Designing a minibinder against FlgD

The target is the basal-body rod modification protein FlgD from a Planctomycetaceae bacterium.

Target sequence: MDVAAVVAERSKINIVDSDKVGLNALDADAFMKLLIAQLQNQDPTNPTSNEDMLAQISQMRSLQSNVQLTDTLTSLGVGQQLSAASAMIGKLIAATNDNGDTVTGQVSSVIVQNGTAYLQVGDQGIKLNQVTEVANPA

Starting binder sequence: DPVFPESFDGDRRVIRVRADDPAALRAALLSLARRIVRAKRSGRESLLIIHREGDNIYFEYSLDP

Folding the sequences together gives this model.
């Protein structure tokens, strides 16, 4: 199969802004299509231009790998926060809220808004770092 | 001053996990953590409510449209 002929039938847009492509969302198939389109637009009589293109493609792959690693590490951190908060459900806690008031009571649920976990104690949301004591109910 | 959030209408998902199934709990937490990170990177607000009813833990996930 002639890969160059297939891509020429499919695409007239040959340079894609990395921000517009959403490098964080690229999959292997999308990456190969971008690579093929870039190779088709290179001047075959200018090998230095081809080397520059391959360097750009390699940089895009490296950036994609770094984003995936960063997302994985961040997701593990969020997951640990969710796990710690979930373990508090049903526990008796004492905490100091944002007003400096002592709040005591049983955790009824966990509310996570935009990645920040709150323990629901009565009508109040308590962050994990505001908890001063934890106990099992009798 | 945290505000107890209301459920969002976008991409609503409910996951039930038994409290005595730690592998399923870990998988659900990691899956939801990934969704939260993706939502935050795309500038969308996410809401996750975790509550327990007997032997079941419920995860209610939603996105602001």
């Amino acid at each position: 199969m002639d890969v160059a002929a297939v891509v020429a039938e499919r695409s007239k847009i040959n340079i894609v802004d990395s921000d517009k492509v959403g490098l964080n969302a690229l999959d292997a198939d999308a990456f190969m299509k971008l690579l093929i389109a870039q190779l088709q637009n290179q001047d075959p009589t200018n090998p230095t231009s081809n080397e520059d293109m391959l360097a750009q493609i390699s940089q895009m792959r490296s950036l994609q790998s770094n984003v995936q690693l960063t997302d994985t590490l961040t997701s593990l951190g969020v997951g640990q926060q969710l796990s710690a908060a979930s373990a508090m459900i049903g526990k008796l806690i004492a905490a100091t809220n944002d007003n400096g008031d002592t709040v005591t009571g049983q955790v009824s649920s966990v509310i996570v808004q935009n990645g920040t976990a709150y323990l629901q104690v009565g009508d109040q949301g308590i962050k994990l770092n505001q908890v001063t004591e934890v106990a099992n109910p009798a | 001053d945290p505000v107890f959030p209301e459920s969002f209408d976008g991409d609503r998902r409910v996951i039930r996990v038994r409290a005595d199934d730690p592998a399923a709990l870990r998988a659900a937490l990691l899956s939801l953590a990934r969704r939260i990170v993706r939502a935050k990177r795309s500038g969308r607000e996410s809401l996750l409510i975790i509550h327990r009813e007997g032997d079941n833990i419920y995860f209610e996930y939603s996105l602001d449209p």

Every structure and outcome here reflects how a computer model sees the interface, and none comes from a laboratory measurement.

What happens when the binder's His51 changes to Tyr and its Leu63 to Pro? His51, on the second strand, grazes target Ile89, Ser108 and Ser109, while Leu63, in a loop, has no lasting target contact.

Result: Computed binding goes up, and this candidate becomes the parent, the design on which further changes are made. Tyr51 grazes the same residues and Pro63 stays clear, while the binder shifts and its Leu48 leaves target Leu82. These contacts do not explain the gain, and neither change can be credited alone.

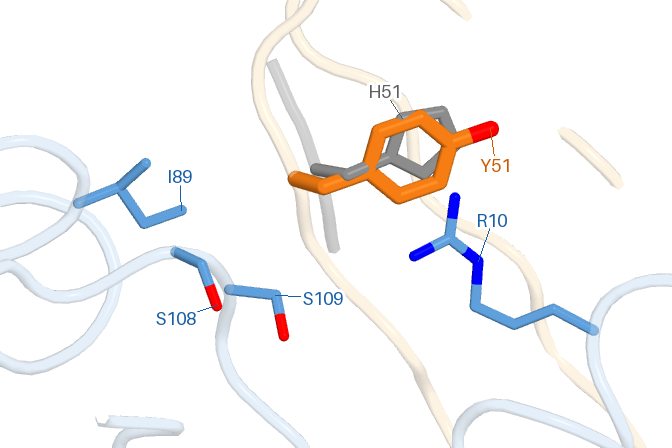
His51 to Tyr near target Arg10, Ile89, Ser108 and Ser109, with the old side chain gray, the new one orange and target residues blue. Dashes in these pictures mark polar contacts in a single prediction; a bond that most other predictions lack is treated as absent in the text.

How does a candidate with Phe4 to Gln and Glu6 to Asp fare? Both sit in the binder's opening loop, where Phe4 brushes target Ile15 and Glu6 has no regular partner.

Result: Predicted binding is about the same, so the parent stays. Neither new residue settles against the target, and the binder's Ala33 and Val37 lose their packing on target Ser75 and Asp71, respectively.

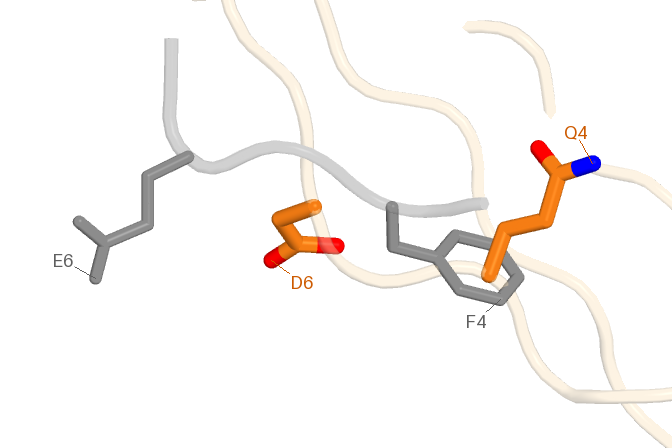
Phe4 to Gln and Glu6 to Asp, with no target residue near enough to draw.

What if Leu30 changes to Ala while Tyr51 returns to His? Leu30, on the binder's helix, rests against target Ser75 and Leu76, and Tyr51 lightly touches target Ile89, Ser108 and Ser109.

Result: The calculation has no real preference, and the parent is kept. Ala30 loses its reach to the target, His51 retains the light contacts, and binder Ile36 now meets target Val78. The leucine's packing seems dispensable, or is made up elsewhere.

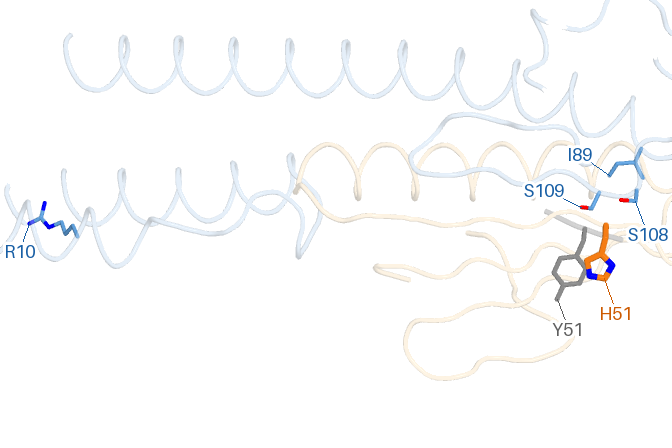
Tyr51 to His beside target Arg10, Ile89, Ser108 and Ser109.

What does Leu47 to Asn do? This residue on the binder's second strand only skims target Ile111 and Val112.

Result: The candidate is predicted to bind worse and is dropped. Asn47 skims target Val112 and Gln113. Asparagine is more polar and generally less suited to strands than leucine, so it may unsettle the stretch where neighboring Leu48 forms a backbone hydrogen bond with target Val112.

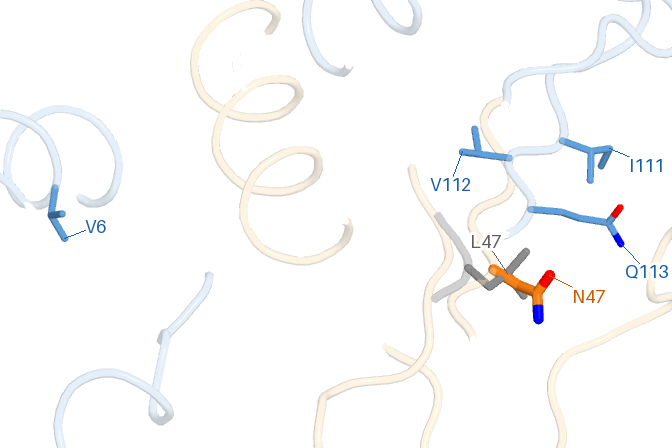
Leu47 to Asn near target Val6, Ile111, Val112 and Gln113.

How does the interface respond to Leu29 to His? Leu29, on the binder's helix, lies against Leu82 and Ser83 of a target helix.

Result: The change is favored by the calculation and is carried into a new parent. His29 keeps both contacts and adds a hydrogen bond to target Ser86, while binder Leu48 regains target Leu82. Histidine probably suits this mixed patch because its ring can pack against leucine while a ring nitrogen pairs with a serine hydroxyl.

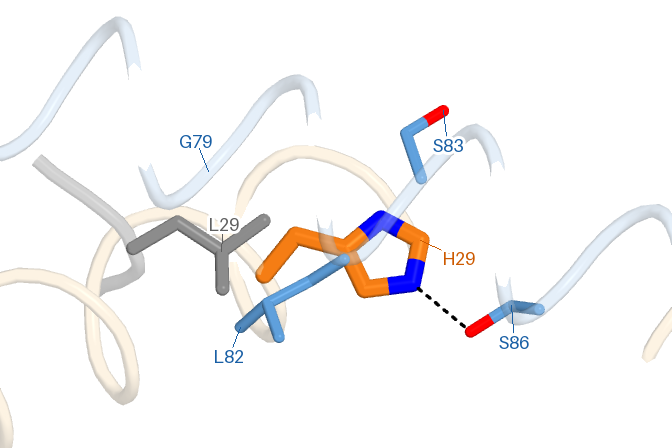
Leu29 to His among target Gly79, Leu82, Ser83 and Ser86.

What follows from Val17 to Trp? Val17 sits on the binder's first strand, with no consistent target contact.

Result: Computed binding goes down, so valine stays. Trp17 does not engage the target either, but the binder moves: its Phe4 leaves target Ile111 and Gly125, and its Arg41 leans on target Val67 and Asp71. The bulky ring may disturb the binder's own packing.

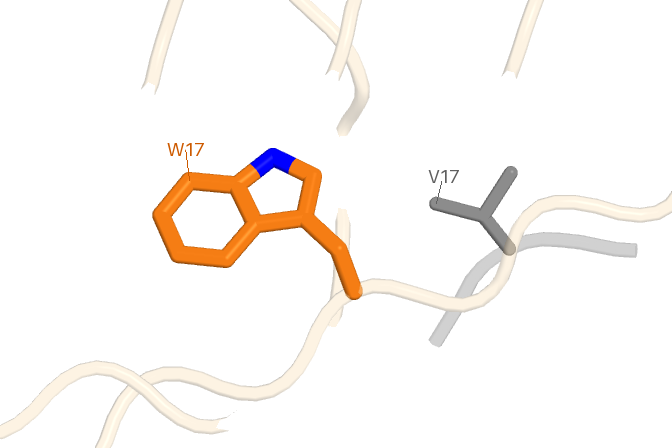
Val17 to Trp, with no target residue close enough to show.

Does Ile15 to Val make a difference? The binder's Ile15, also on the first strand, has no stable partner on the target.

Result: Computed binding holds level, and the parent remains. Val15 likewise stays off the target. Binder Phe4 again leaves target Ile111 and Gly125, which suggests that this loss alone does not explain the tryptophan's penalty.

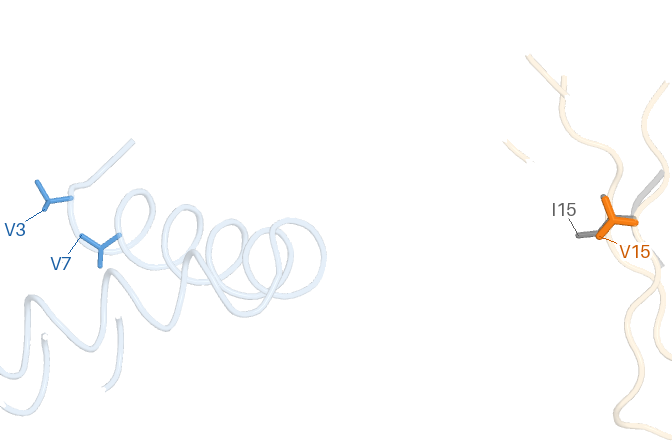
Ile15 to Val, shown with target Val3 and Val7.

What about Arg52 to Lys? Arg52, on the binder's second strand, just reaches target Ile89.

Result: The prediction hardly moves, and the change is set aside. Lys52 keeps the positive charge and the faint contact, so the two appear interchangeable here.

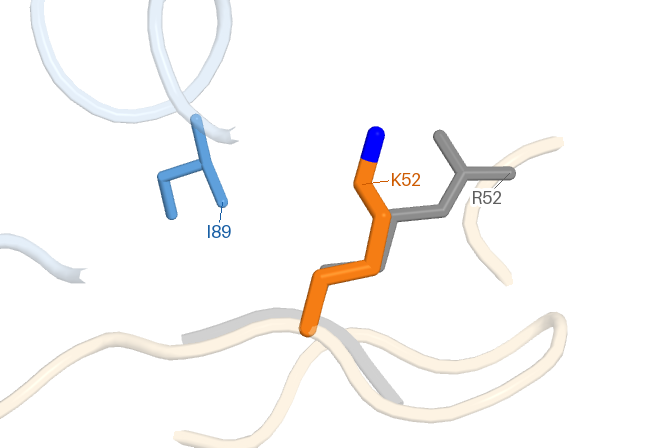
Arg52 to Lys beside target Ile89.

How do Arg16 to Asn and Leu30 to Tyr fare together? Arg16, on the binder's first strand, makes no lasting target contact, while Leu30 rests on target Ser75.

Result: This candidate is predicted to bind about as well as the parent, which stays. Tyr30 covers target Ser75 and Leu76, and Asn16 remains clear of the target. Since both alanine and tyrosine are tolerated in paired changes, size seems to matter little at position 30.

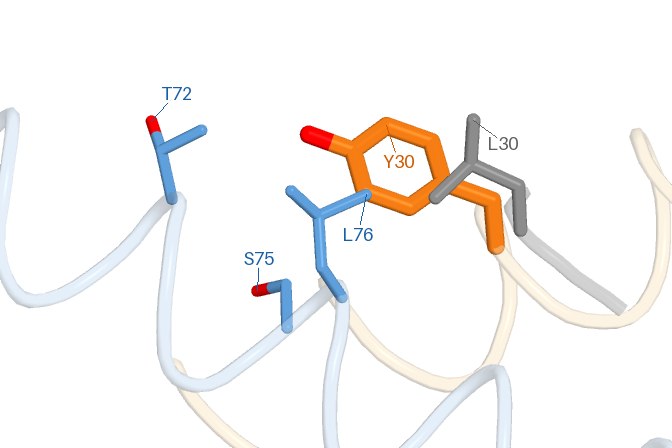
Leu30 to Tyr near target Thr72, Ser75 and Leu76.

What happens with Tyr51 to His on its own? The binder's tyrosine still grazes target Ile89, Ser108 and Ser109.

Result: Computed binding is essentially unchanged, and the parent keeps Tyr51. Histidine grazes the same residues, so tyrosine appears unnecessary in this parent. That hints at a role for Pro63 in the earlier gain, although Leu63 to Pro has not been tested alone.

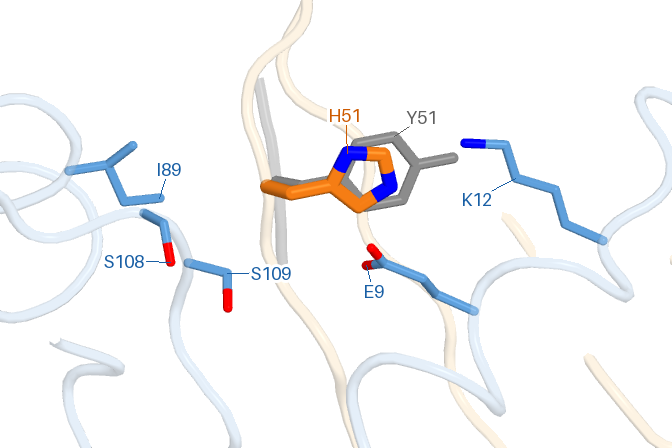
Tyr51 to His with target Glu9, Lys12, Ile89, Ser108 and Ser109.

What comes of Phe4 to Trp? In the current parent, this binder loop residue nestles against target Ile111, Tyr118 and Gly125.

Result: The calculation rates the two about equally, so Phe4 stays. Trp4 lies on target Val3 and Ile111. The larger ring seems to trade one set of contacts for another of similar worth.

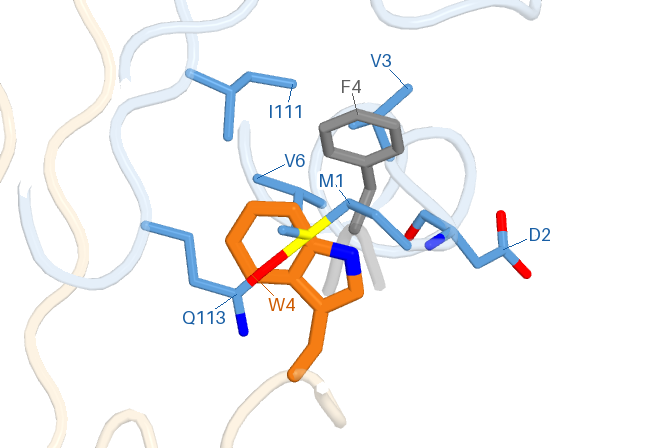
Phe4 to Trp near target residues including Val3, Val6, Ile111 and Gln113.

Does Pro2 to Leu alter the picture? Pro2, in the same binder loop, has no dependable target contact in this parent.

Result: Predicted binding stays where it is, as does the parent. Leu2 reaches target Tyr118, but a contact so near the chain's end may be too mobile to add much.

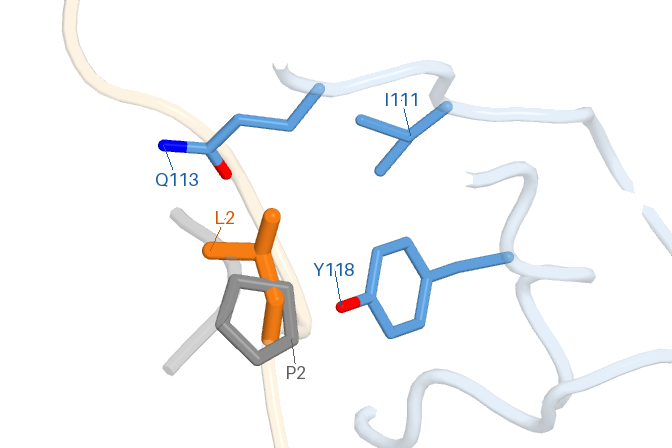
Pro2 to Leu near target Ile111, Gln113 and Tyr118.

What if Arg41 changes to Lys? Arg41, on the binder's helix, forms a salt bridge with target Asp71.

Result: There is little change in computed binding, and arginine is retained. Lys41 preserves the salt bridge and also packs against Asp71, suggesting that either positive side chain can serve.

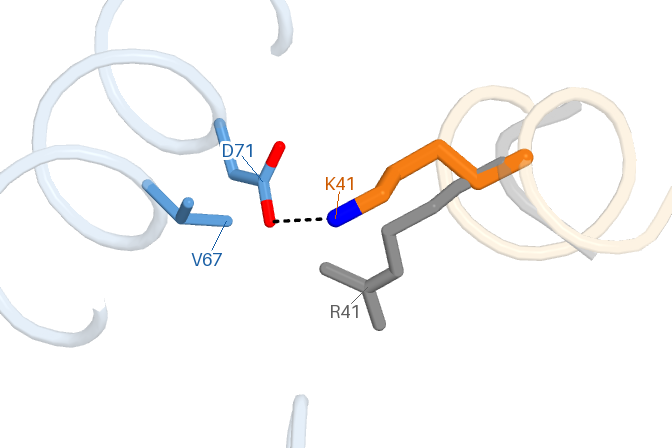
Arg41 to Lys beside target Val67 and Asp71.

How does a candidate with Arg34 to Lys and Arg44 to Gln compare? Arg34, on the binder's helix, brushes target Ser75, and Arg44, in the following loop, brushes target Asn114.

Result: It is neither favored nor disfavored by the calculation, and the parent stands. Lys34 still brushes Ser75, while Gln44 loses touch with the target. Both arginines appear peripheral.

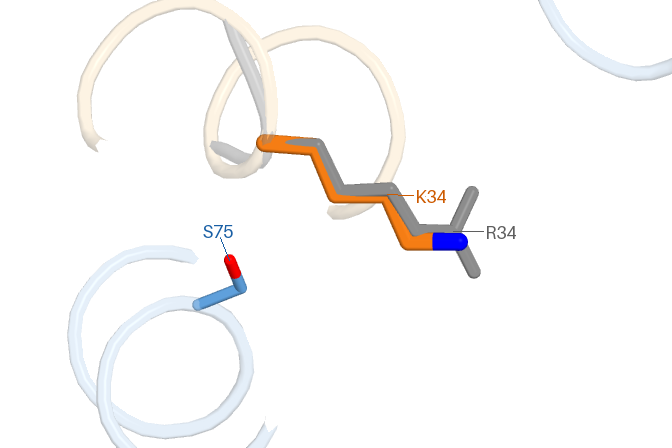
Arg34 to Lys beside target Ser75.

What does Val17 to Ile do? The valine, on the binder's first strand, has no steady hold on the target.

Result: Computed binding is much the same, and the change is not kept. Ile17 also stays off the target. This position seems to accept a slightly larger branched side chain more readily than tryptophan's double ring.

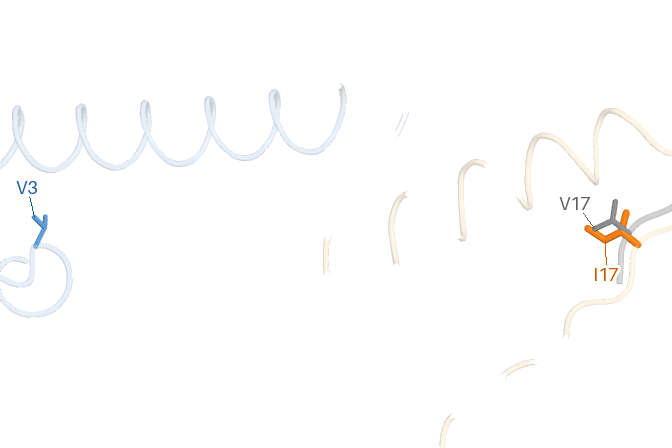
Val17 to Ile, shown with target Val3.

What happens with Ile36 to His and Val37 to Thr? On the binder's helix, Ile36 presses against target Val78, and Val37 against target Thr74 and Ser75.

Result: Computed binding goes down sharply, and the candidate is discarded. His36 leaves Val78 for target Val112, Gln113 and Asn114, hydrogen bonding to the backbone of Asn114 and Gly115. Thr37 keeps only Thr74, and binder Ser46 loses its hydrogen bonds to target Asn114. The more polar pair probably weakens the packing between helices, and histidine may displace Ser46, but the two changes cannot be judged separately.

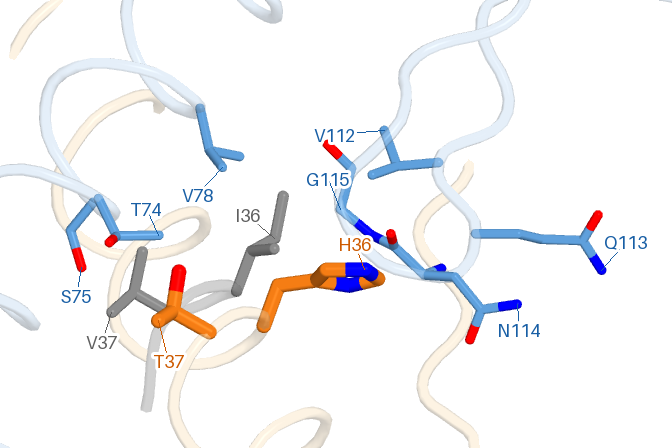
Ile36 to His and Val37 to Thr with target Thr74, Ser75, Val78 and Val112 through Gly115.

How do Ala33 to Phe and Leu48 to Arg fare? Ala33, on the binder's helix, fits against target Ser75 and Val78. Leu48, on its second strand, lies against target Leu82 and Val112 and shares a backbone hydrogen bond with Val112.

Result: The candidate is predicted to bind far worse, and the parent stays. The binder cannot be placed reliably, so the new contacts are unknown. Phenylalanine may crowd the target helix and arginine may force a charge into a nonpolar patch; either or both could be responsible.

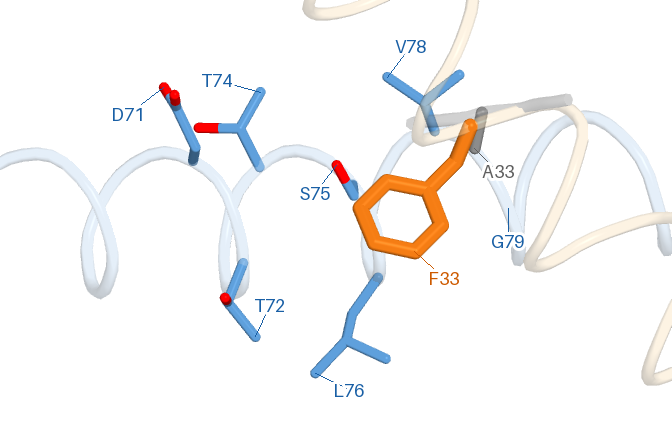
Ala33 to Phe overlaid on the parent's pose, near target residues including Thr74, Ser75, Val78 and Gly79.

What about Glu45 to Lys with Tyr51 to Phe? Glu45, in a binder loop, skims target Asn114, while Tyr51 skims target Ile89, Ser108 and Ser109.

Result: The calculation finds little difference, so neither change is adopted. Both new residues keep those light contacts, suggesting that neither the charge at 45 nor the hydroxyl at 51 matters much.

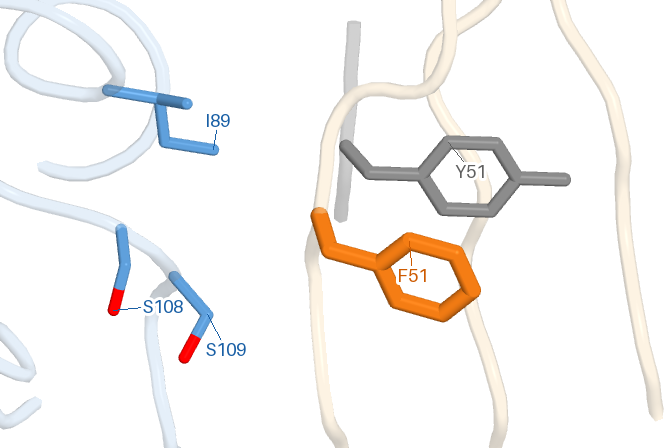
Tyr51 to Phe beside target Ile89, Ser108 and Ser109.

What is the effect of Val3 to Ile? Val3, in the binder's opening loop, makes glancing contact with target Gln113.

Result: Predicted binding remains level, and the parent is retained. Ile3 instead grazes target Gly125, which binder Phe4 no longer rests on. Again, this loop seems to rearrange at little cost.

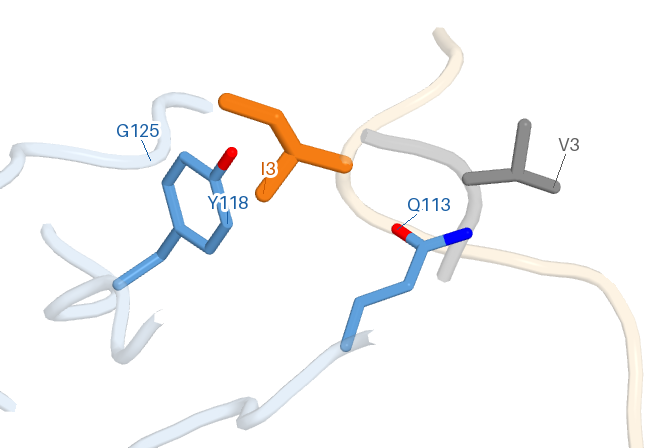
Val3 to Ile near target Gln113, Tyr118 and Gly125.

The best design carries Leu29 to His, His51 to Tyr and Leu63 to Pro. It is predicted to bind far better than the starting binder, and its interface is modelled with confidence.

Final binder sequence: DPVFPESFDGDRRVIRVRADDPAALRAAHLSLARRIVRAKRSGRESLLIIYREGDNIYFEYSPDP

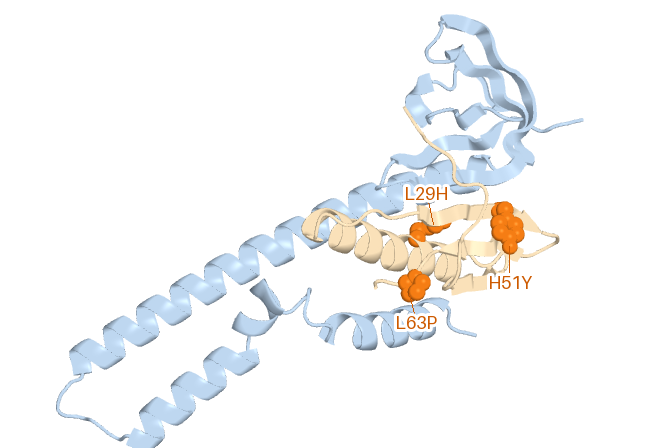
The final complex, with the target pale blue, the binder pale orange and side chains that differ from the start as orange spheres.

Against FlgD, the predictions favor a binder that lays its helix along a target helix and pairs a strand with a target strand. On the binder's helix, they prefer histidine to leucine at 29, where it packs against target Leu82 and Ser83 and hydrogen bonds to Ser86. They also support keeping small Ala33 and nonpolar Ile36 and Val37 against the patch formed by target Thr74, Ser75 and Val78. Either arginine or lysine at 41 can pair with target Asp71.

On the binder's second strand, the favored design sets hydrophobic Leu48 and Ile50 against target Leu82 and Ile89, with backbone hydrogen bonds to target Val112 and Val110. Binder Ser46 extends that pairing to target Asn114. The opening loop and positions 30, 51 and 52 tolerate the substitutions tried. The predictions disfavor asparagine at 47 and tryptophan at 17 and, most strongly, the polar pair at 36 and 37 and the combination of bulk at 33 with charge at 48.